The target is the outer membrane protein assembly factor BamE from Burkholderiales.

Target sequence: MLCACILAGCAAMTPPQAGQPQVAVLAHWGAPSGRYALADGAERLEYANGPFGRMTWMVDVGRDGRVQAVQQVLNEAHFADFAARVVGLSPAQVLLELGRPAERRQLGWLGGALWSWRYPTNDCLWFQVSFDNEGHASAASYGIDPSCDQPNDSNRN

Starting nanobody, numbered sequentially along the chain: QVQLQESGGGLVQSGGSLRLSCAASRNLSRFVLMGWYRQAPGNQRELVASIISSGITNYVDSVKGRFTISRDIAENTVYLQMNSLNPEDTAVYYCKGFFRDGSRYRSYWGKGTQVTVSS

Predicted structure:
């Protein structure tokens, strides 16, 4: 047997492939956690693993109902490219790039917001985007993920 | 416990350069996130640049292309190379480090170093 994951686990971990019909994606991965309109009648389907998940797959489906692109967007290479372009983006543009954040925090009475995404890492890090009082992204950087408790830590948070 | 000590600040004319150093008292290979922050009089402390354990760097827009954060694991030191300085860069610069300490994570601040850019 070539696949070490013979059960449904292997199938659940396999991302959609270009050319697949959208109905197959929905049958396999269920309803997306978000949907975003793209140019020319295309649509981006977001598959996020909830607030403690570390992966978000973006599946672009063309007007013909077939997968055009698939990308796991929560990774350090994509974050670096995104951070270089982040200033001035709207919340909708940030969602289109990174999907729903794990946490959205308002920054006091002066306004502004801080959105945070978990991603695959063995360090206690998450990626964060700051928004100014006018709702535009103003910075991106890494922070410390508050959920990084060790199970055997006697001095746990 | 980690102690962080900044050095390299001073007075410089507009257009000049400075290199700040942040020496850590313990093995830098345990760091998760290191950053430089600055605070001008009357303002809140703001992030300037950061570097994570994998070596990825981030910068605020106002310093991109002018400042470079780097590290030397063997010397237990993180640097901030500041080029093309202007008076708006005048501030106290602080090093902050976040390190793994057993099963916990702890942050530490340096005491700060003054950077003054004259016009």
């Amino acid at each position: 047997m070539l696949c070490a994951c013979i059960l449904a686990g292997c199938a659940a971990m396999t991302p959609p492939q270009a050319g697949q019909p959208q109905v197959a994606v929905l049958a396999h991965w269920g309803a997306p956690s978000g949907r975003y309109a793209l140019a020319d009648g295309a649509e981006r389907l977001e598959y996020a693993n909830g607030p403690f998940g570390r992966m978000t797959w973006m599946v672009d489906v063309g007007r013909d109902g077939r997968v055009q692109a698939v990308q796991q967007v929560l990774n350090e290479a994509h974050f670096a490219d995104f951070a270089a372009r982040v200033v001035g983006l709207s919340p909708a543009q940030v969602l289109l790039e990174l999907g729903r954040p794990a946490e959205r925090r308002q920054l006091g009475w002066l306004g502004g917001a801080l959105w945070s995404w978990r991603y695959p890492t063995n360090d206690c890090l998450w990626f964060q985007v700051s928004f100014d009082n006018e709702g535009h992204a103003s910075a991106a950087s890494y922070g410390i993920d508050p959920s990084c408790d060790q199970p055997n830590d006697s001095n746990r948070n | 416990q980690v102690q962080l000590q900044e050095s390299g600040g001073g007075l410089v004319q507009s257009g000049g350069s400075l290199r700040l150093s942040c020496a850590a008292s313990r093995n830098l290979s345990r760091f998760v996130l290191m950053g430089w922050y600055r605070q001008a009089p009357g303002n809140q402390r703001e992030l300037v640049a950061s570097i994570i354990s994998s070596g990825i760097t981030n910068y605020v827009d106002s310093v991109k292309g002018r400042f470079t954060i780097s590290r030397d694991i063997a010397e237990n030191t993180v640097y901030l190379q500041m080029n093309s300085l202007n008076p708006e860069d005048t501030a106290v610069y602080y090093c902050k480090g976040f390190f793994r300490d057993g099963s916990r994570y702890r942050s530490y601040w340096g005491k700060g170093t003054q950077v003054t850019v004259s016009s």

All structures and effects here are computed by comparing predicted complexes, and none is measured.

## Variant 1: position 103

Binder serine 103 to arginine changes a CDR3 residue with no steady target contact. Predicted binding is unchanged, and the starting design remains the reference. The arginine only grazes the target's loop at Cys148 and Gln150 to Asp153, while binder Arg104 loses its contact with Asp153.

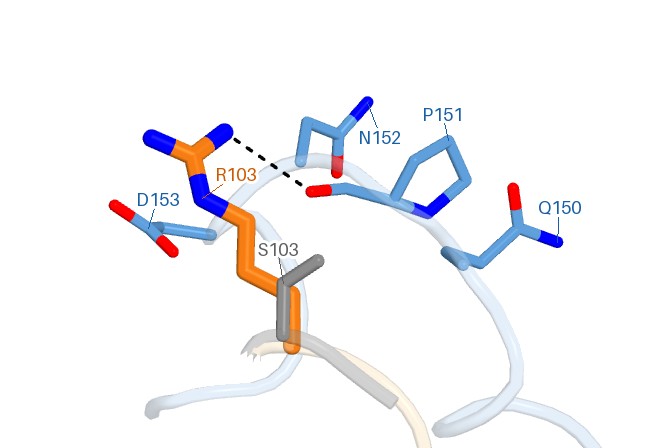
Serine 103 to arginine, with the old side chain gray, the new one orange and target Gln150 to Asp153 blue. Throughout, dashed lines are the polar contacts of just the one model drawn; the discussion ignores those that don't recur across predictions.

## Variant 2: positions 52, 58 and 104

Isoleucine 52 to leucine and asparagine 58 to glutamate, in CDR2, accompany arginine 104 to threonine. Ile52 packs against target Glu76, Leu125 and Tyr142, Asn58 against Ser141 and Tyr142, and Arg104 against Asp153. The variant is a far poorer predicted binder and is dropped. The complex cannot be placed reliably, and no single mutation can be blamed.

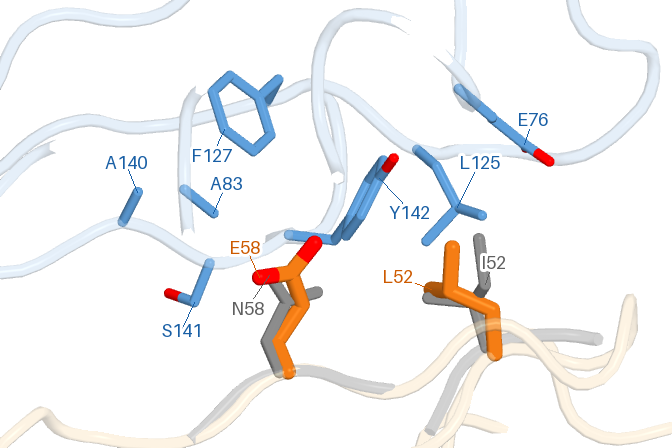
Isoleucine 52 to leucine and asparagine 58 to glutamate, overlaid on the reference pose near target Glu76, Leu125 and Tyr142.

## Variant 3: position 54

Serine 54 to glycine removes a CDR2 side chain that hydrogen-bonds to Glu76 in the target's helix. This is expected to hurt, so serine stays. Glycine makes no lasting contact, and binder Arg104 also leaves target Asp153. The missing hydroxyl, a good partner for a carboxylate, is the likely cause.

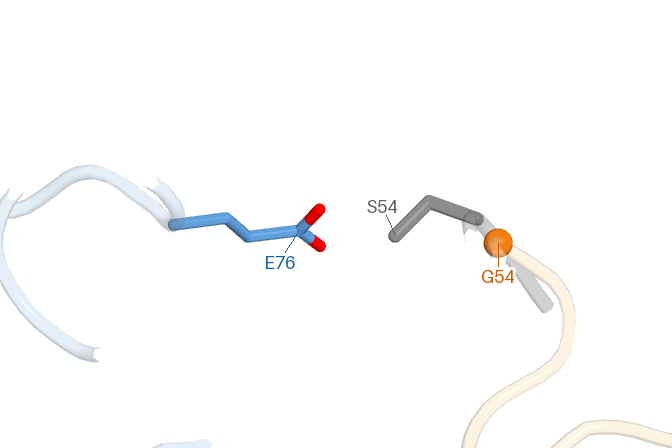
Serine 54 to glycine, beside target Glu76.

## Variant 4: positions 58, 101 and 106

Asparagine 58 to methionine comes with aspartate 101 to tyrosine and arginine 106 to aspartate, both in CDR3. Only Asn58 touches the target, at Ser141 and Tyr142. Predicted binding is improved, and this variant becomes the reference. Met58 extends the packing to target Phe127 and Ala140, while Tyr101 and Asp106 stay out of contact. A flexible nonpolar chain plausibly suits these strand residues, though its effect is not isolated.

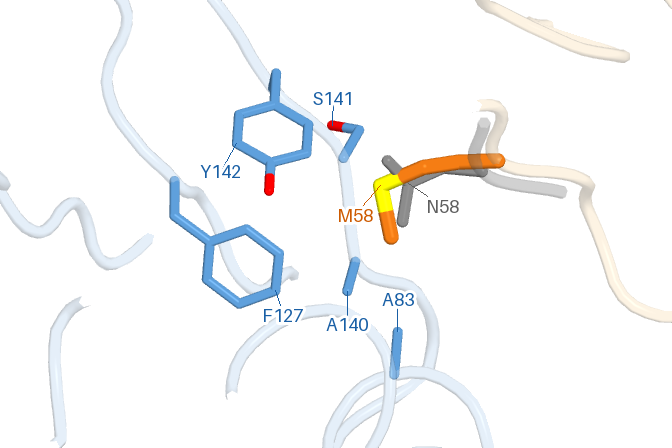
Asparagine 58 to methionine, among target Ala83, Phe127 and Ala140 to Tyr142.

## Variant 5: position 103

Serine 103 to arginine is tried on the new reference, where the serine just brushes target Asp149. The mutation is predicted to be harmless but brings no gain, and is not kept. Arg103 merely skims target Gln150, and binder Arg100 loses a hydrogen bond to the backbone of target Asn122.

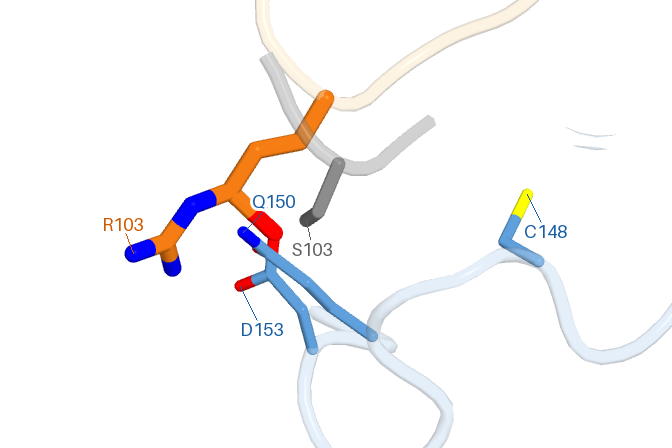
Serine 103 to arginine, near target Cys148, Gln150 and Asp153.

## Variant 6: position 104

Arginine 104 to lysine alters a residue lying near the like charge of target Arg156. Predicted binding holds level, and the reference stands. Lysine, still positive, scarcely reaches target Pro151. Binder Met58 loses target Ser141 and Arg100 loses Asn122, at no evident cost.

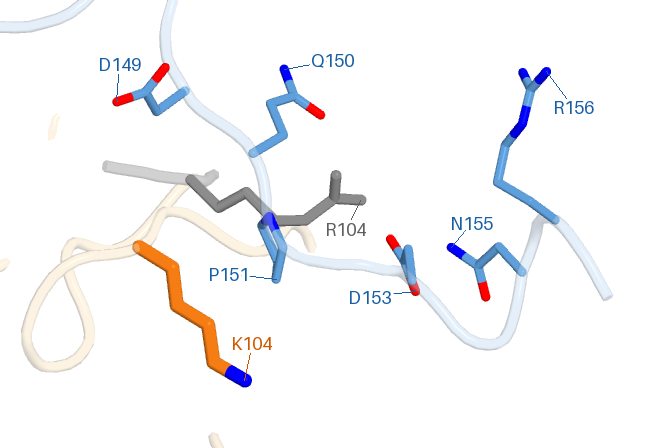
Arginine 104 to lysine, near target Pro151, Asp153 and Arg156.

## Variant 7: position 58

Methionine 58 to phenylalanine replaces the side chain resting on target Phe127, Ala140, Ser141 and Tyr142. The change is computed to be unfavorable, and methionine stays. The ring gains Phe79 and Ala83 on the target's helix but gives up Ala140. A rigid ring may fit between helix and strands less well than a flexible chain.

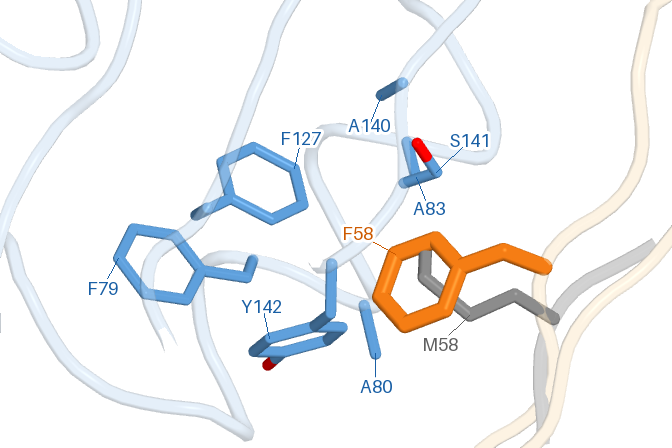
Methionine 58 to phenylalanine, among target Phe79, Ala83, Phe127, Ala140 and Tyr142.

## Variant 8: position 104

Arginine 104 to glutamine removes the positive charge near target Arg156. Predicted binding is unchanged, so arginine is retained. Gln104 packs against target Pro151, and binder Val32 picks up target Ile144. The charge at 104 seems to matter little in this pose.

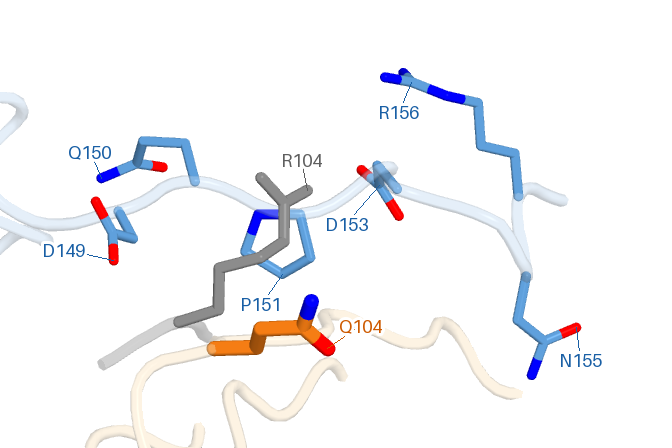
Arginine 104 to glutamine, near target Pro151, Asp153 and Arg156.

## Variant 9: position 103

Serine 103 to isoleucine puts a nonpolar side chain where the serine lightly touches target Asp149. The effect is computed to be neutral, and the reference is kept. Isoleucine makes the same glancing contact, probably burying little surface.

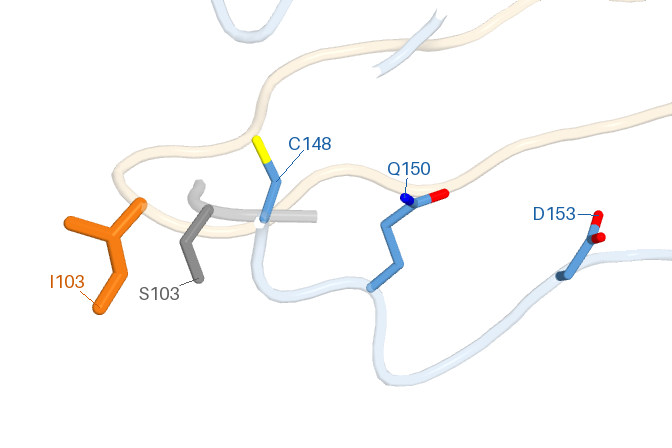
Serine 103 to isoleucine, near target Cys148, Gln150 and Asp153.

## Variant 10: position 98

Phenylalanine 98 to leucine shrinks a CDR3 residue that packs against Ile144 on a target strand. This is a far better predicted binder and becomes the reference. Leucine still meets Ile144, but the pose shifts. Binder Arg30 now hydrogen-bonds to the backbone of target Asn157, Lys64 reaches Ala84, and Tyr101 lies against Arg156. Binder Arg100 gives up both its bond to Asn122 and its salt bridge with Asp123. The smaller side chain may let the nanobody settle against the target's C-terminal tail.

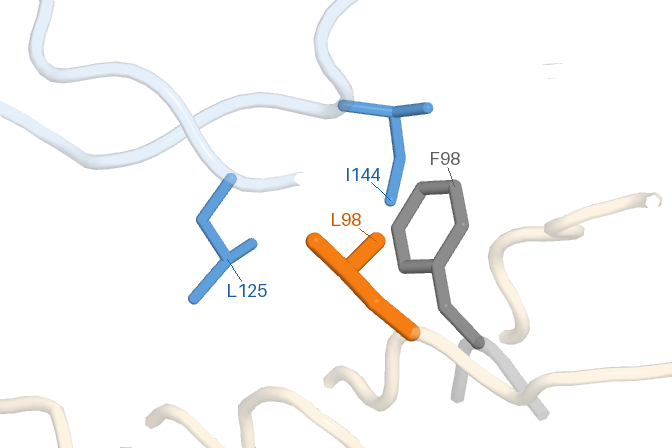
Phenylalanine 98 to leucine, beside target Leu125 and Ile144.

## Variant 11: position 26

Arginine 26 to valine shortens a CDR1 residue in slight contact with target Arg156 and Asn157. Predicted binding is sharply reduced, and the mutation is discarded. Valine has no stable contact, binder Arg30 loses its bond to Asn157, and Tyr101 comes away from Arg156 and Asn157. The arginine may help hold the tail, although its own light contact hardly explains so large an effect.

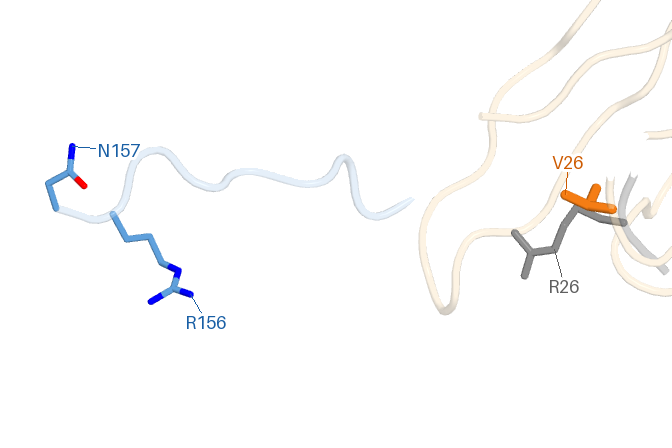
Arginine 26 to valine, near target Arg156 and Asn157.

## Variant 12: position 32

Valine 32 to glutamine changes a CDR1 residue packed against target Asp123 and Leu125. It is expected to hurt badly, so valine stays. The prediction yields no dependable pose. A longer, polar side chain probably fits poorly against Leu125.

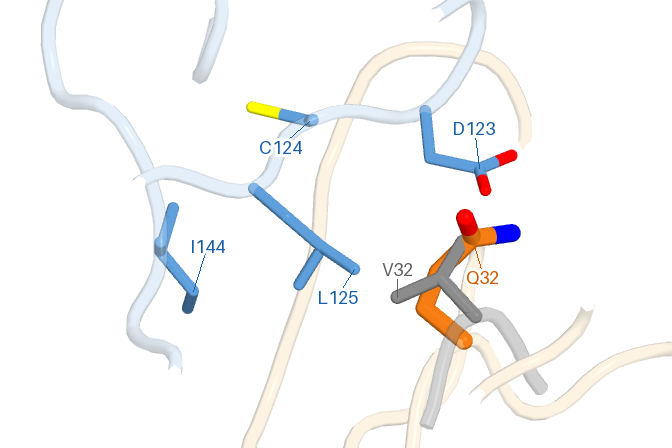
Valine 32 to glutamine, beside target Asp123 to Leu125 and Ile144.

## Variant 13: position 104

Arginine 104 to leucine revisits a residue that, in the shifted pose, packs against target Gln150 and Pro151 and hydrogen-bonds to the backbone of Asp153 and Asn155. The mutation is predicted to be very harmful and is not kept. Leucine retains only Pro151, while binder Arg30 loses target Asn157 and Tyr101 loses Asn155. A position that accepted lysine and glutamine before the shift now appears to depend on hydrogen bonds that leucine's side chain cannot make.

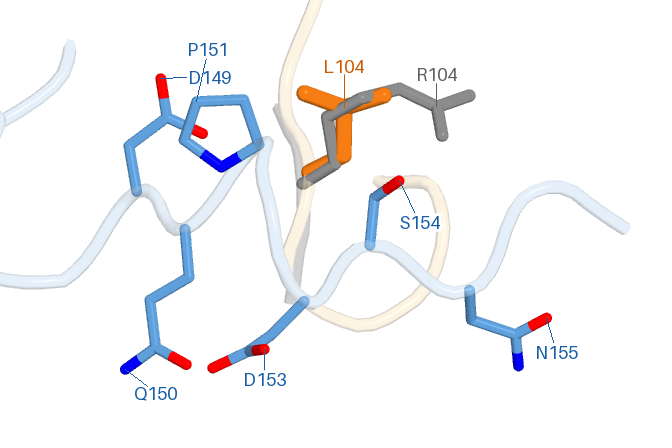
Arginine 104 to leucine, beside target Asp149 to Pro151 and Asp153 to Asn155.

## Variant 14: position 104

Arginine 104 to glutamate reverses the charge of the side chain bonded to the target's tail. The result is a much poorer predicted binder, and arginine remains. Glu104 packs against target Pro151 and Arg156 but, lacking a side-chain donor, cannot bond to backbone carbonyls, which likely explains the loss. Binder Arg30, Val32 and Tyr101 lose target Asn157, Leu125 and Asn155, respectively, and a restored salt bridge from Arg100 to target Asp123 does not compensate.

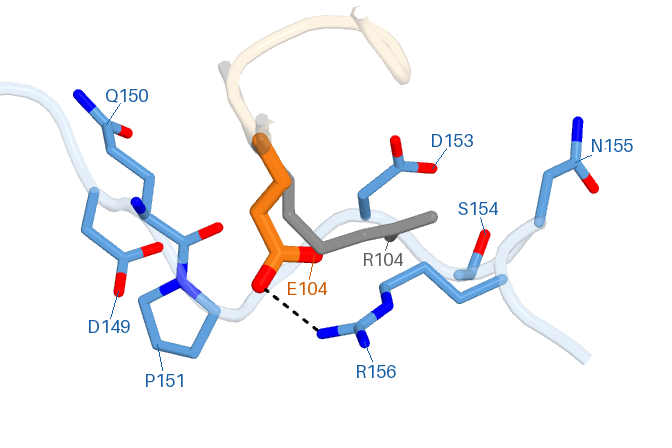
Arginine 104 to glutamate, near target Pro151, Asp153, Asn155 and Arg156.

## Variant 15: positions 57, 101 and 106

Threonine 57 to alanine, in CDR2, joins the reversions tyrosine 101 to aspartate and aspartate 106 to arginine. Thr57 grazes target Ala80, Tyr101 packs along Asn155 to Asn157, and Asp106 has no steady partner. Predicted binding is about the same, and the reference stands. Ala57 still grazes Ala80, while Asp101 and Arg106 make no stable contact. Binder Arg30 and Ser103 lose their hydrogen bonds to target Asn157 and Asp153. The contacts do not explain why these losses are tolerated, but the result hints that Met58 drove the gain in variant 4.

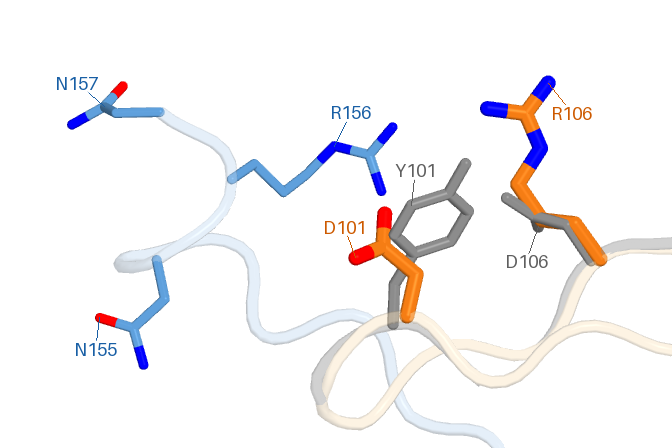
Tyrosine 101 to aspartate and aspartate 106 to arginine, with target Asn155 to Asn157.

## Variant 16: position 52

Isoleucine 52 to valine trims the residue lying against target Glu76, Leu125 and Tyr142. This is expected to help, and the variant becomes the reference. Valine keeps Glu76 and Tyr142 and releases Leu125, while binder Ile56 gains target Ala77. The shorter side chain may let CDR2 sit closer to the helix.

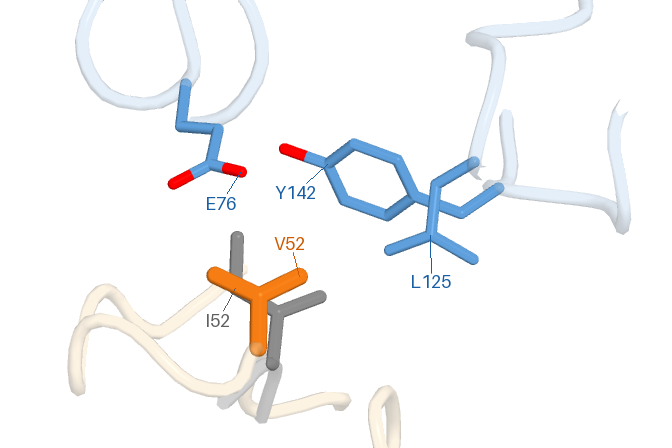
Isoleucine 52 to valine, among target Glu76, Leu125 and Tyr142.

## The final design and the target's preferences

Variant 16 is the best overall, a far better predicted binder than the start, with a confidently modelled interface. It carries the new residues Val52, Met58, Leu98, Tyr101 and Asp106.

Final sequence: QVQLQESGGGLVQSGGSLRLSCAASRNLSRFVLMGWYRQAPGNQRELVASIVSSGITMYVDSVKGRFTISRDIAENTVYLQMNSLNPEDTAVYYCKGLFRYGSRYDSYWGKGTQVTVSS

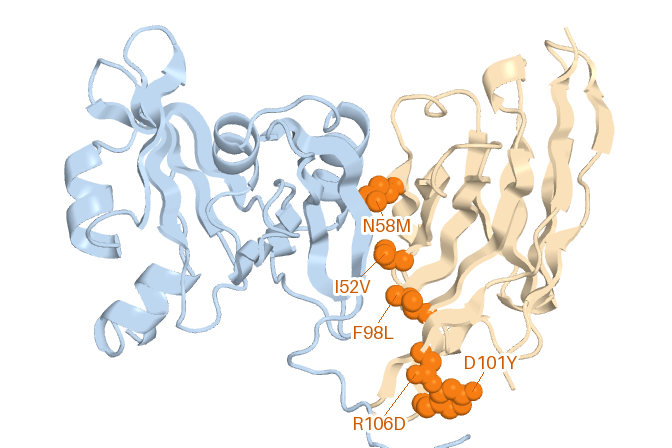
The final complex, with the target pale blue, the binder pale orange and side chains that differ from the start as orange spheres.

The predictions favor modest nonpolar side chains against the target's strands and helix: binder Val32 on Leu125, Val52 on Tyr142, Leu98 on Ile144, and a flexible Met58 between Ala83 and Phe127. They also favor polar anchors, with binder Ser54 bonded to target Glu76, and Arg104 and Arg26 bonded to the backbone of the tail in the final pose. Binder positions 57, 101, 103 and 106 look more tolerant, although 103 is varied only before the pose shift and the others only in combination. The predictions argue against phenylalanine at 58 or 98, glutamine at 32, glycine at 54, valine at 26, and leucine or glutamate at 104.